# Shaping a helical minibinder against a cupin domain

A phenylalanine in a loop near the end of the target, a cupin type-2 domain-containing protein, offered a broad aromatic face to a 63-residue minibinder. The starting binder's second helix lay against this ring, while its third helix reached the target's strands and another part of the loop. None of these binders was made or assayed, so all structures and binding effects are predictions.

Target sequence: MYTRKLIAAVALAGLSLTAVSHNLFAEEPAATRETITPAFAEAIANVPGKKMTALIVEYAPGGKSPAHRHGQAFVVGYVLSGAIRSQVNNGEEKVFHAGEHWTENPGVHHTESENASATEPAKLLAIFVADSKDKQLVTFDSQ

Starting binder: QKKKKRAKKLYKRILKKAKKKGKKHPYRLMKNNYKIFLKKNPGDEENEEEVDLFMETAELIFL

Structure prediction before any mutation:
Amino acid sequence: MYTRKLIAAVALAGLSLTAVSHNLFAEEPAATRETITPAFAEAIANVPGKKMTALIVEYAPGGKSPAHRHGQAFVVGYVLSGAIRSQVNNGEEKVFHAGEHWTENPGVHHTESENASATEPAKLLAIFVADSKDKQLVTFDSQ
Amino acid sequence: QKKKKRAKKLYKRILKKAKKKGKKHPYRLMKNNYKIFLKKNPGDEENEEEVDLFMETAELIFL
């Protein structure tokens, strides 16, 4: 990810005066603290027309996803390490620890997904079961 | 033609689409995902299965 290596200069290298630059190590925006990489994708052999896709989502401390939807996919979020705060359809906000999971029924709005810790990283496995013809598994509410 | 070159073309297409739609979050996520993919797959042909997974999931998540 590129936030520019301007942490030391906050985008302005020429202004990195020692006395004025006390904010050189300002925290990265929450949006830059998320990574998503593939884990696997498999046709479900005993359920024709369905596919299982899995992603690894990693959050640095304070990291979060924007609110999003998964269309008609059924989703399981399984915490691999750390703690994840999750909220679906503006319902109860809950924190899940390693070994715990939540689900997202087709059509729901995943309104919060974030690292519950300001000091430790967190990692989750997101598992999607959807129609093999579905063309998009994640739709973010905004940019 | 090598699959890694096709993955790069797909990556560029996804970034262009995200930029055209003004979608900053998917753009940044895809850039990071591609960097991780390249780091994991320095060789071209020996990693065809990982390239296929990258391309397939990138289309489902970011396209």

Each step made one change to the baseline, meaning the best binder up to that point.

## Helix 3 beside the target's loop

Versus the baseline, the Leu60→Gln variant was predicted to be the weaker binder. Leucine had rested against target Lys135 and Leu137, with a backbone hydrogen bond to the latter. The variant could not be placed reliably, so lost nonpolar packing was only a possible cause.

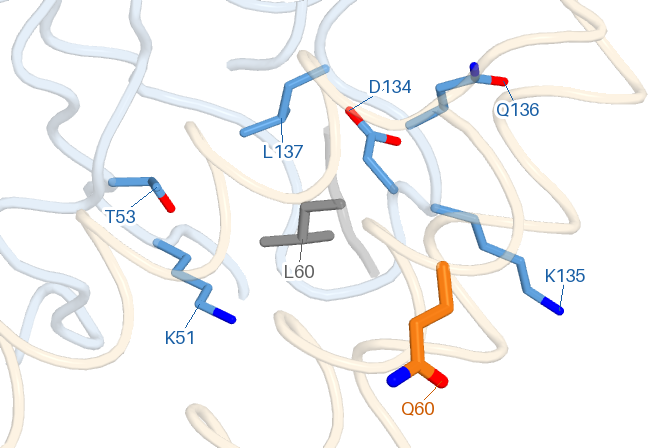
Leu60→Gln overlaid on the baseline pose, with the old side chain gray, the new one orange, and target residues including Lys135 and Leu137 blue. Here and below, any dashes link polar atoms that lie close in one sampled model; the text goes by what most predictions agree on, which may be fewer bonds.

Relative to the baseline, Leu60→Tyr made the modelled interaction much weaker. No dependable binding arrangement emerged. The aromatic ring may have been too bulky for leucine's place beside target Lys135 and Leu137.

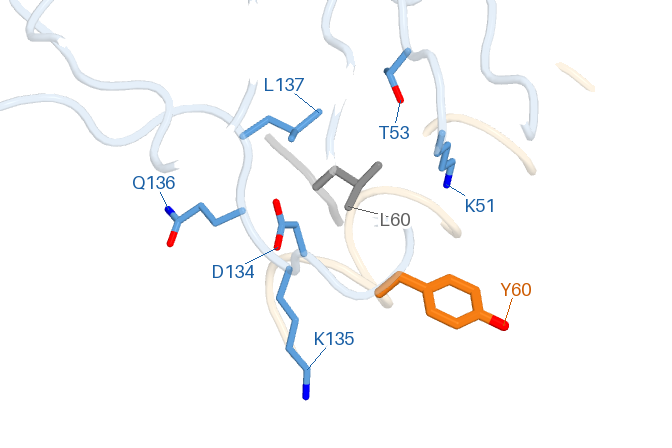
Leu60→Tyr overlaid on the baseline pose, near target Lys51, Lys135 and Leu137.

Glu59→Ser appeared highly detrimental to predicted binding. Glutamate had only grazed target Lys135, and the variant's position on the target was uncertain. Lost charge attraction might have contributed, but so faint a contact did not explain so large an effect.

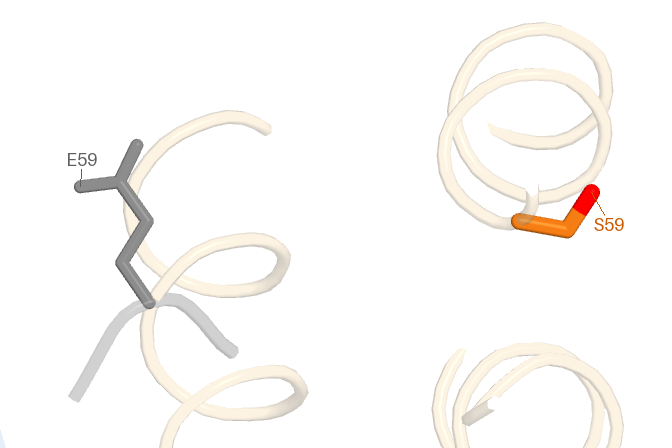
Glu59→Ser overlaid on the baseline pose, with no target residue near enough to draw.

## Along helix 2

The computed effect of Lys35→Phe was strongly unfavorable for binding. Lysine had made no lasting contact with the target, and the variant had no trustworthy pose, so the contacts offered no explanation.

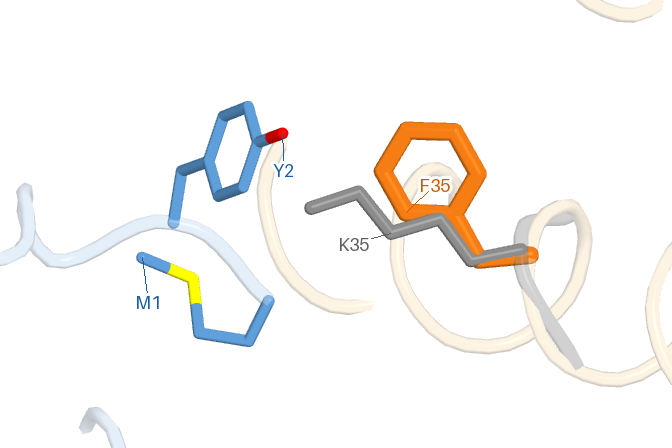
Lys35→Phe overlaid on the baseline pose, with target Met1 and Tyr2.

The Asn33→Phe mutant was expected to bind far less avidly than the baseline. Asparagine had brushed target Ile36, Thr37 and Pro38. The variant's placement was unresolved, but a large ring plausibly crowded this strand.

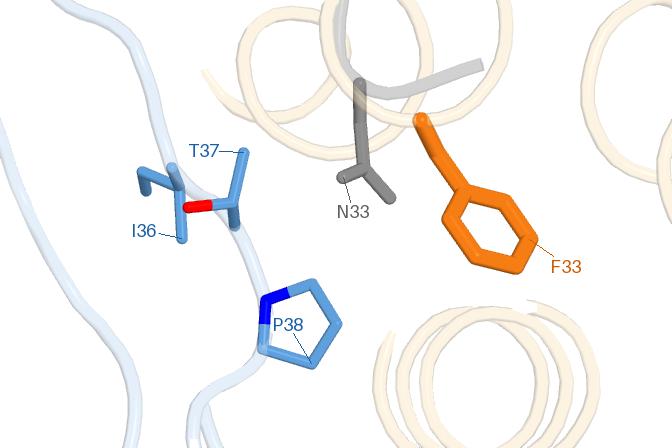
Asn33→Phe overlaid on the baseline pose, beside target Ile36, Thr37 and Pro38.

According to the prediction, Pro26→Glu made the binder far better at holding the target, and this variant became the baseline. Glutamate lay against target Phe140, the loop's phenylalanine, just as proline had. Elsewhere, binder Leu29 gained contact with target Thr35, while binder Arg28 left target Thr32. These small shifts did not account for the gain, which may have come from the added negative charge on a lysine-rich stretch of the binder.

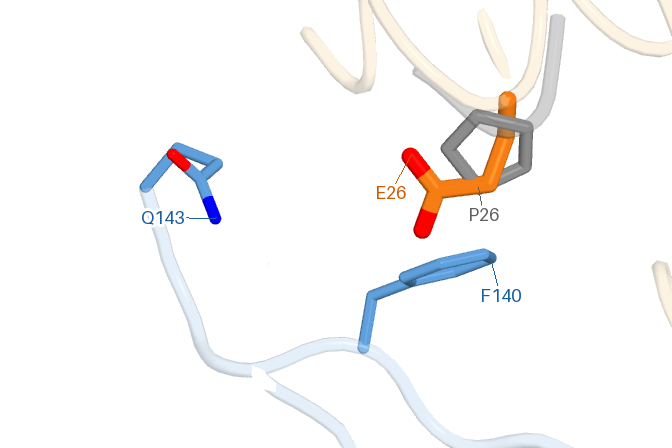
Pro26→Glu with target Phe140 and Gln143.

## Helix 3 over the target's strands

Versus the new baseline, the Leu53→Ile variant was predicted to be a much weaker binder. Leucine had covered target Pro38, Phe40 and Ala41, whereas isoleucine reached only Pro38. Binder Ile36 also lost its contact with target Thr37. Because the two side chains have the same size but branch at different points, shape seemed to matter here.

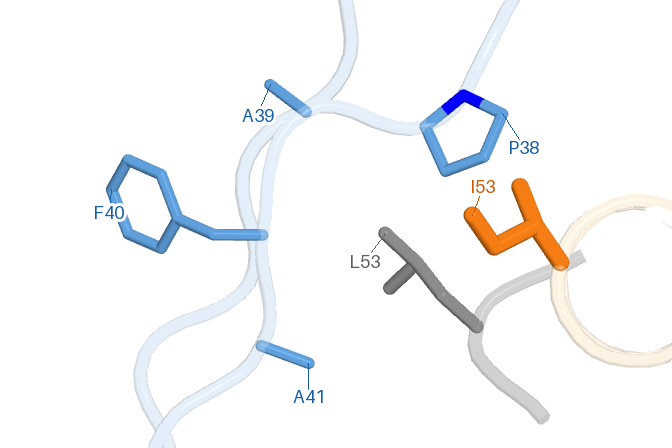
Leu53→Ile with target Pro38, Phe40 and Ala41.

Relative to the baseline, Leu53→Ala weakened the modelled interaction. Alanine likewise kept only target Pro38. Binder Asn33 gained a hydrogen bond to the backbone of target Ile36, and binder Ile61 gained packing against that residue, apparently without making up the loss. Both replacements suggested that leucine's reach to target Phe40 and Ala41 was valuable.

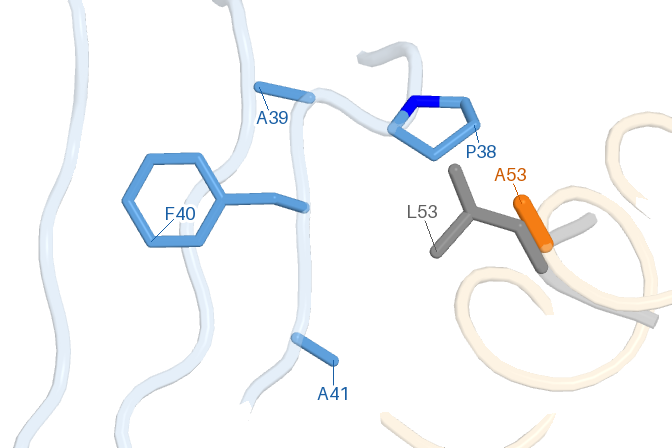
Leu53→Ala with target Pro38, Phe40 and Ala41.

## Both helices along the target's loop

Glu26→Trp appeared detrimental to predicted binding. Tryptophan kept the contact with target Phe140 and added target Val138, while binder Ile61 gained target Leu137. The wider nonpolar contact seemingly could not replace what the carboxylate had supplied.

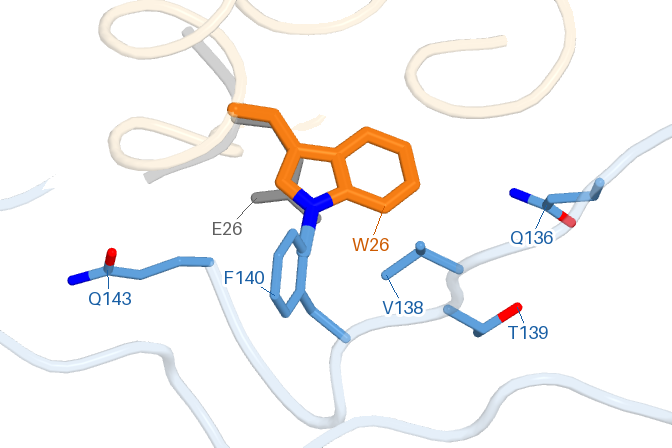
Glu26→Trp with target Val138, Thr139 and Phe140.

The computed effect of Ile61→Lys was unfavorable for binding. Isoleucine had nestled against target Leu55 and Val138, with a hydrogen bond from its backbone to target Gln136. Lysine held no stable contact, and binder Leu60 lost its backbone bond to target Leu137, although some contacts formed elsewhere. A charged side chain probably suited this hydrophobic patch poorly.

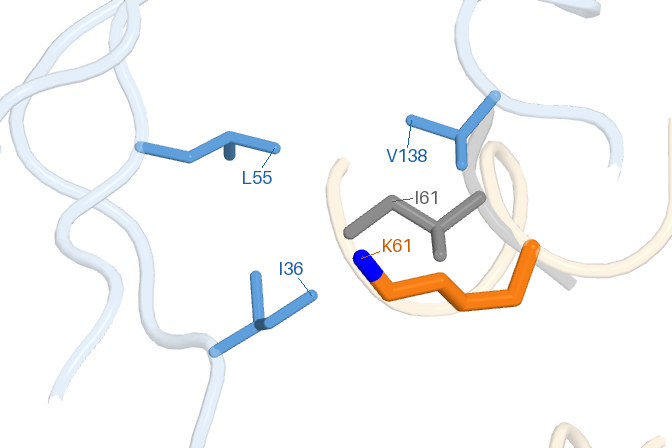
Ile61→Lys with target Ile36, Leu55 and Val138.

The Leu60→Glu mutant was expected to bind less avidly than the baseline. Glutamate traded leucine's packing for a salt bridge with target Lys51, and its backbone bond moved from target Leu137 to Gln136. The binder shifted, gaining hydrogen bonds through its Asn32 and Asn33 but losing packing contacts through its Leu29, Ile36 and Leu53. The salt bridge seemed to come at the expense of the overall fit.

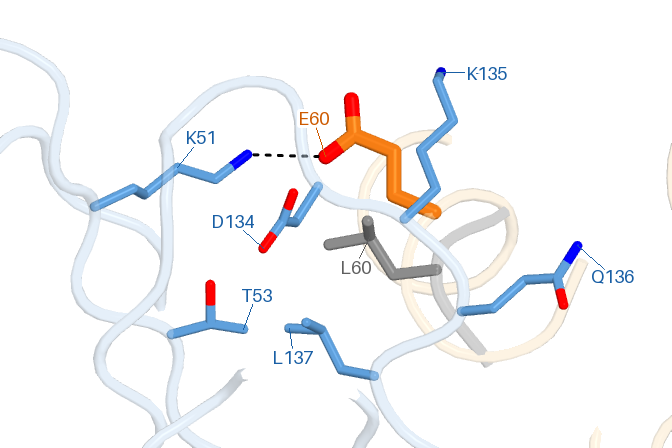
Leu60→Glu with target Lys51, Gln136 and Leu137.

## The target's exposed backbone

According to the prediction, Asn33→Ser made the binder better at holding the target, and the change joined Glu26 in the baseline. Where asparagine had merely skimmed the strand, serine formed a hydrogen bond to the backbone of target Ile36. Binder Leu60 and Leu63 also gained backbone bonds to target Gln136. Asparagine had reached the same strand backbone in some discarded variants, so serine's likely advantage was being small enough to do so without disturbing other contacts.

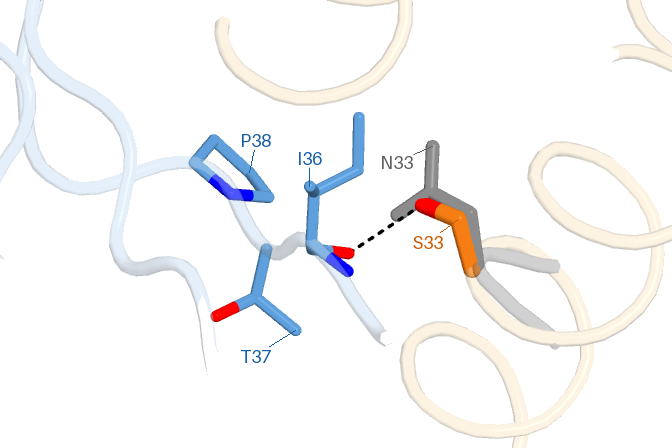
Asn33→Ser with target Ile36, Thr37 and Pro38.

Versus this baseline, the Leu63→Glu variant was predicted to be about as good a binder, and it was not kept. The terminal residue lost its backbone bond to target Gln136, suggesting that this bond mattered little. Meanwhile, binder Ile61 gained target Leu137 and binder Thr57 lost target Leu55.

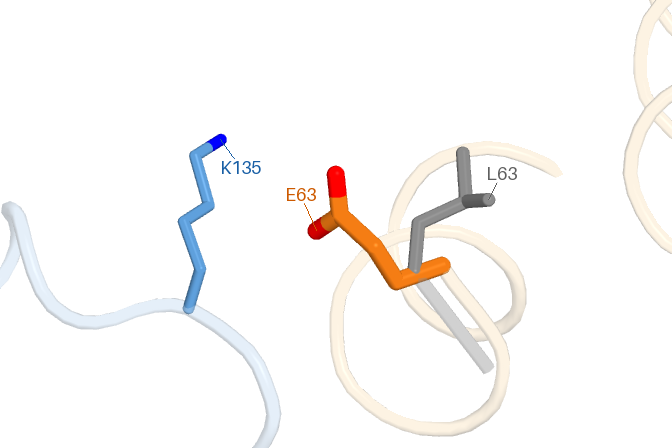
Leu63→Glu with target Lys135.

Relative to the baseline, Leu60→Thr strengthened the modelled interaction, and it was carried forward. Threonine preserved leucine's packing against target Leu137 and its backbone bonds to target Gln136 and Leu137, while adding packing and a hydrogen bond with target Lys51. Binder Glu26 also bonded to the backbone of target Phe140, and binder Glu56 and Glu59 settled against target Ala41 and Lys135, respectively, though some other contacts lapsed. Unlike the longer glutamine, glutamate and tyrosine, threonine probably supplied a polar group compact enough to leave the backbone pairing intact.

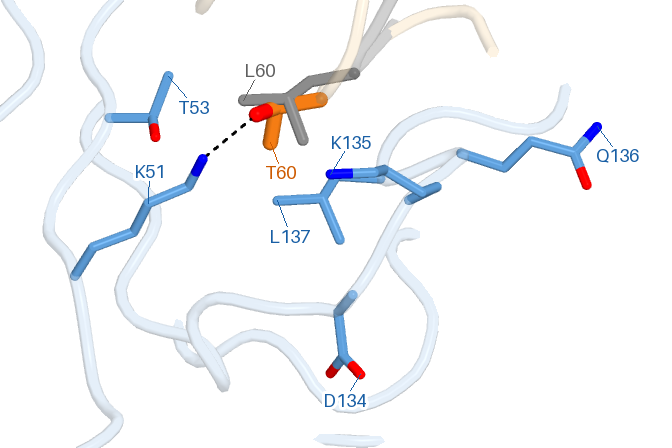
Leu60→Thr with target Lys51, Gln136 and Leu137.

## Across the three helices

Arg6→Lys appeared inconsequential for predicted binding, and the baseline kept arginine. Neither side chain made sustained contact with the target from this position in helix 1, and the change preserved the positive charge.

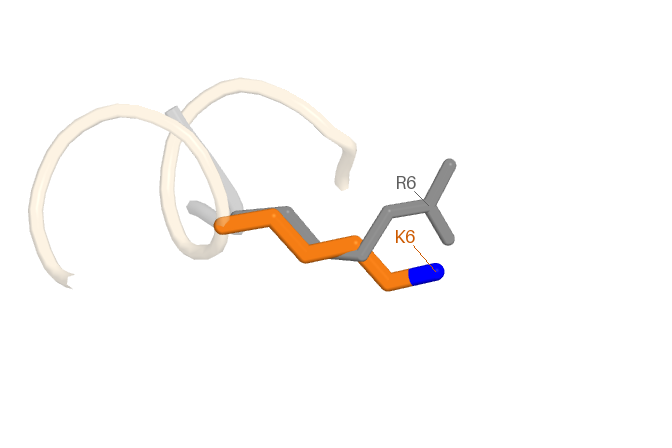
Arg6→Lys, with no target residue near enough to draw.

The computed effect of Glu26→Gln was strongly unfavorable for binding. Glutamine still lay against target Phe140 but lost the hydrogen bond to its backbone. Binder Thr60 lost its bond to target Lys51, and binder Glu56 and Glu59 lost their newly gained packing. Since glutamine is nearly glutamate's shape but neutral, this step pointed to the charged carboxylate as the important feature, consistent with the results for proline and tryptophan.

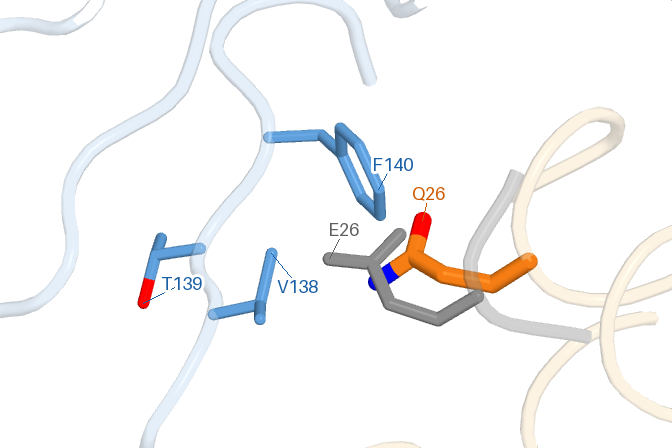
Glu26→Gln with target Val138, Thr139 and Phe140.

The Thr57→Val mutant was expected to bind much as the baseline did, and it was not adopted. Valine kept the contact with target Pro38 and added target Thr53. The change replaced a hydroxyl with a methyl group, suggesting that a small branched side chain sufficed whatever its polarity.

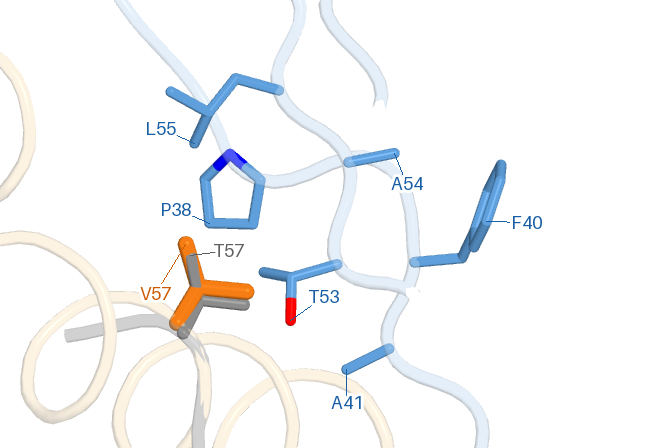
Thr57→Val with target Pro38, Thr53 and Leu55.

## The whole interface

The best design combined Pro26→Glu, Asn33→Ser and Leu60→Thr. It was predicted to bind far better than the starting binder, and its interface was modelled with confidence.

Final binder: QKKKKRAKKLYKRILKKAKKKGKKHEYRLMKNSYKIFLKKNPGDEENEEEVDLFMETAETIFL

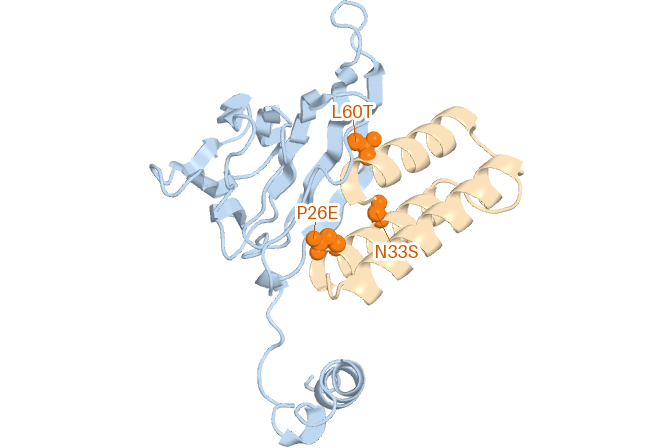
The final complex, with the target pale blue, the binder pale orange, and the changed side chains Glu26, Ser33 and Thr60 as orange spheres.

On binder helix 2, the predictions favored glutamate at position 26, beside target Phe140, and a small hydrogen-bonding serine at 33, facing the backbone of target Ile36. Binder His25 and Leu29 also lay against target Phe140, but were never varied.

On helix 3, they favored leucine at 53 to span target Pro38, Phe40 and Ala41, and hydrophobic isoleucine at 61 against target Leu55 and Val138. At 60, compact threonine did best, engaging target Lys51 while its backbone paired with the loop. Binder positions 6, 57 and 63 tolerated the changes tried.

The predictions disfavored aromatic bulk at binder positions 26, 33 and 60, long polar side chains at 60, lysine at 61, and loss of the negative charge at 26. They also favored keeping binder Lys35 and Glu59, even though neither had made much contact with the target at the start.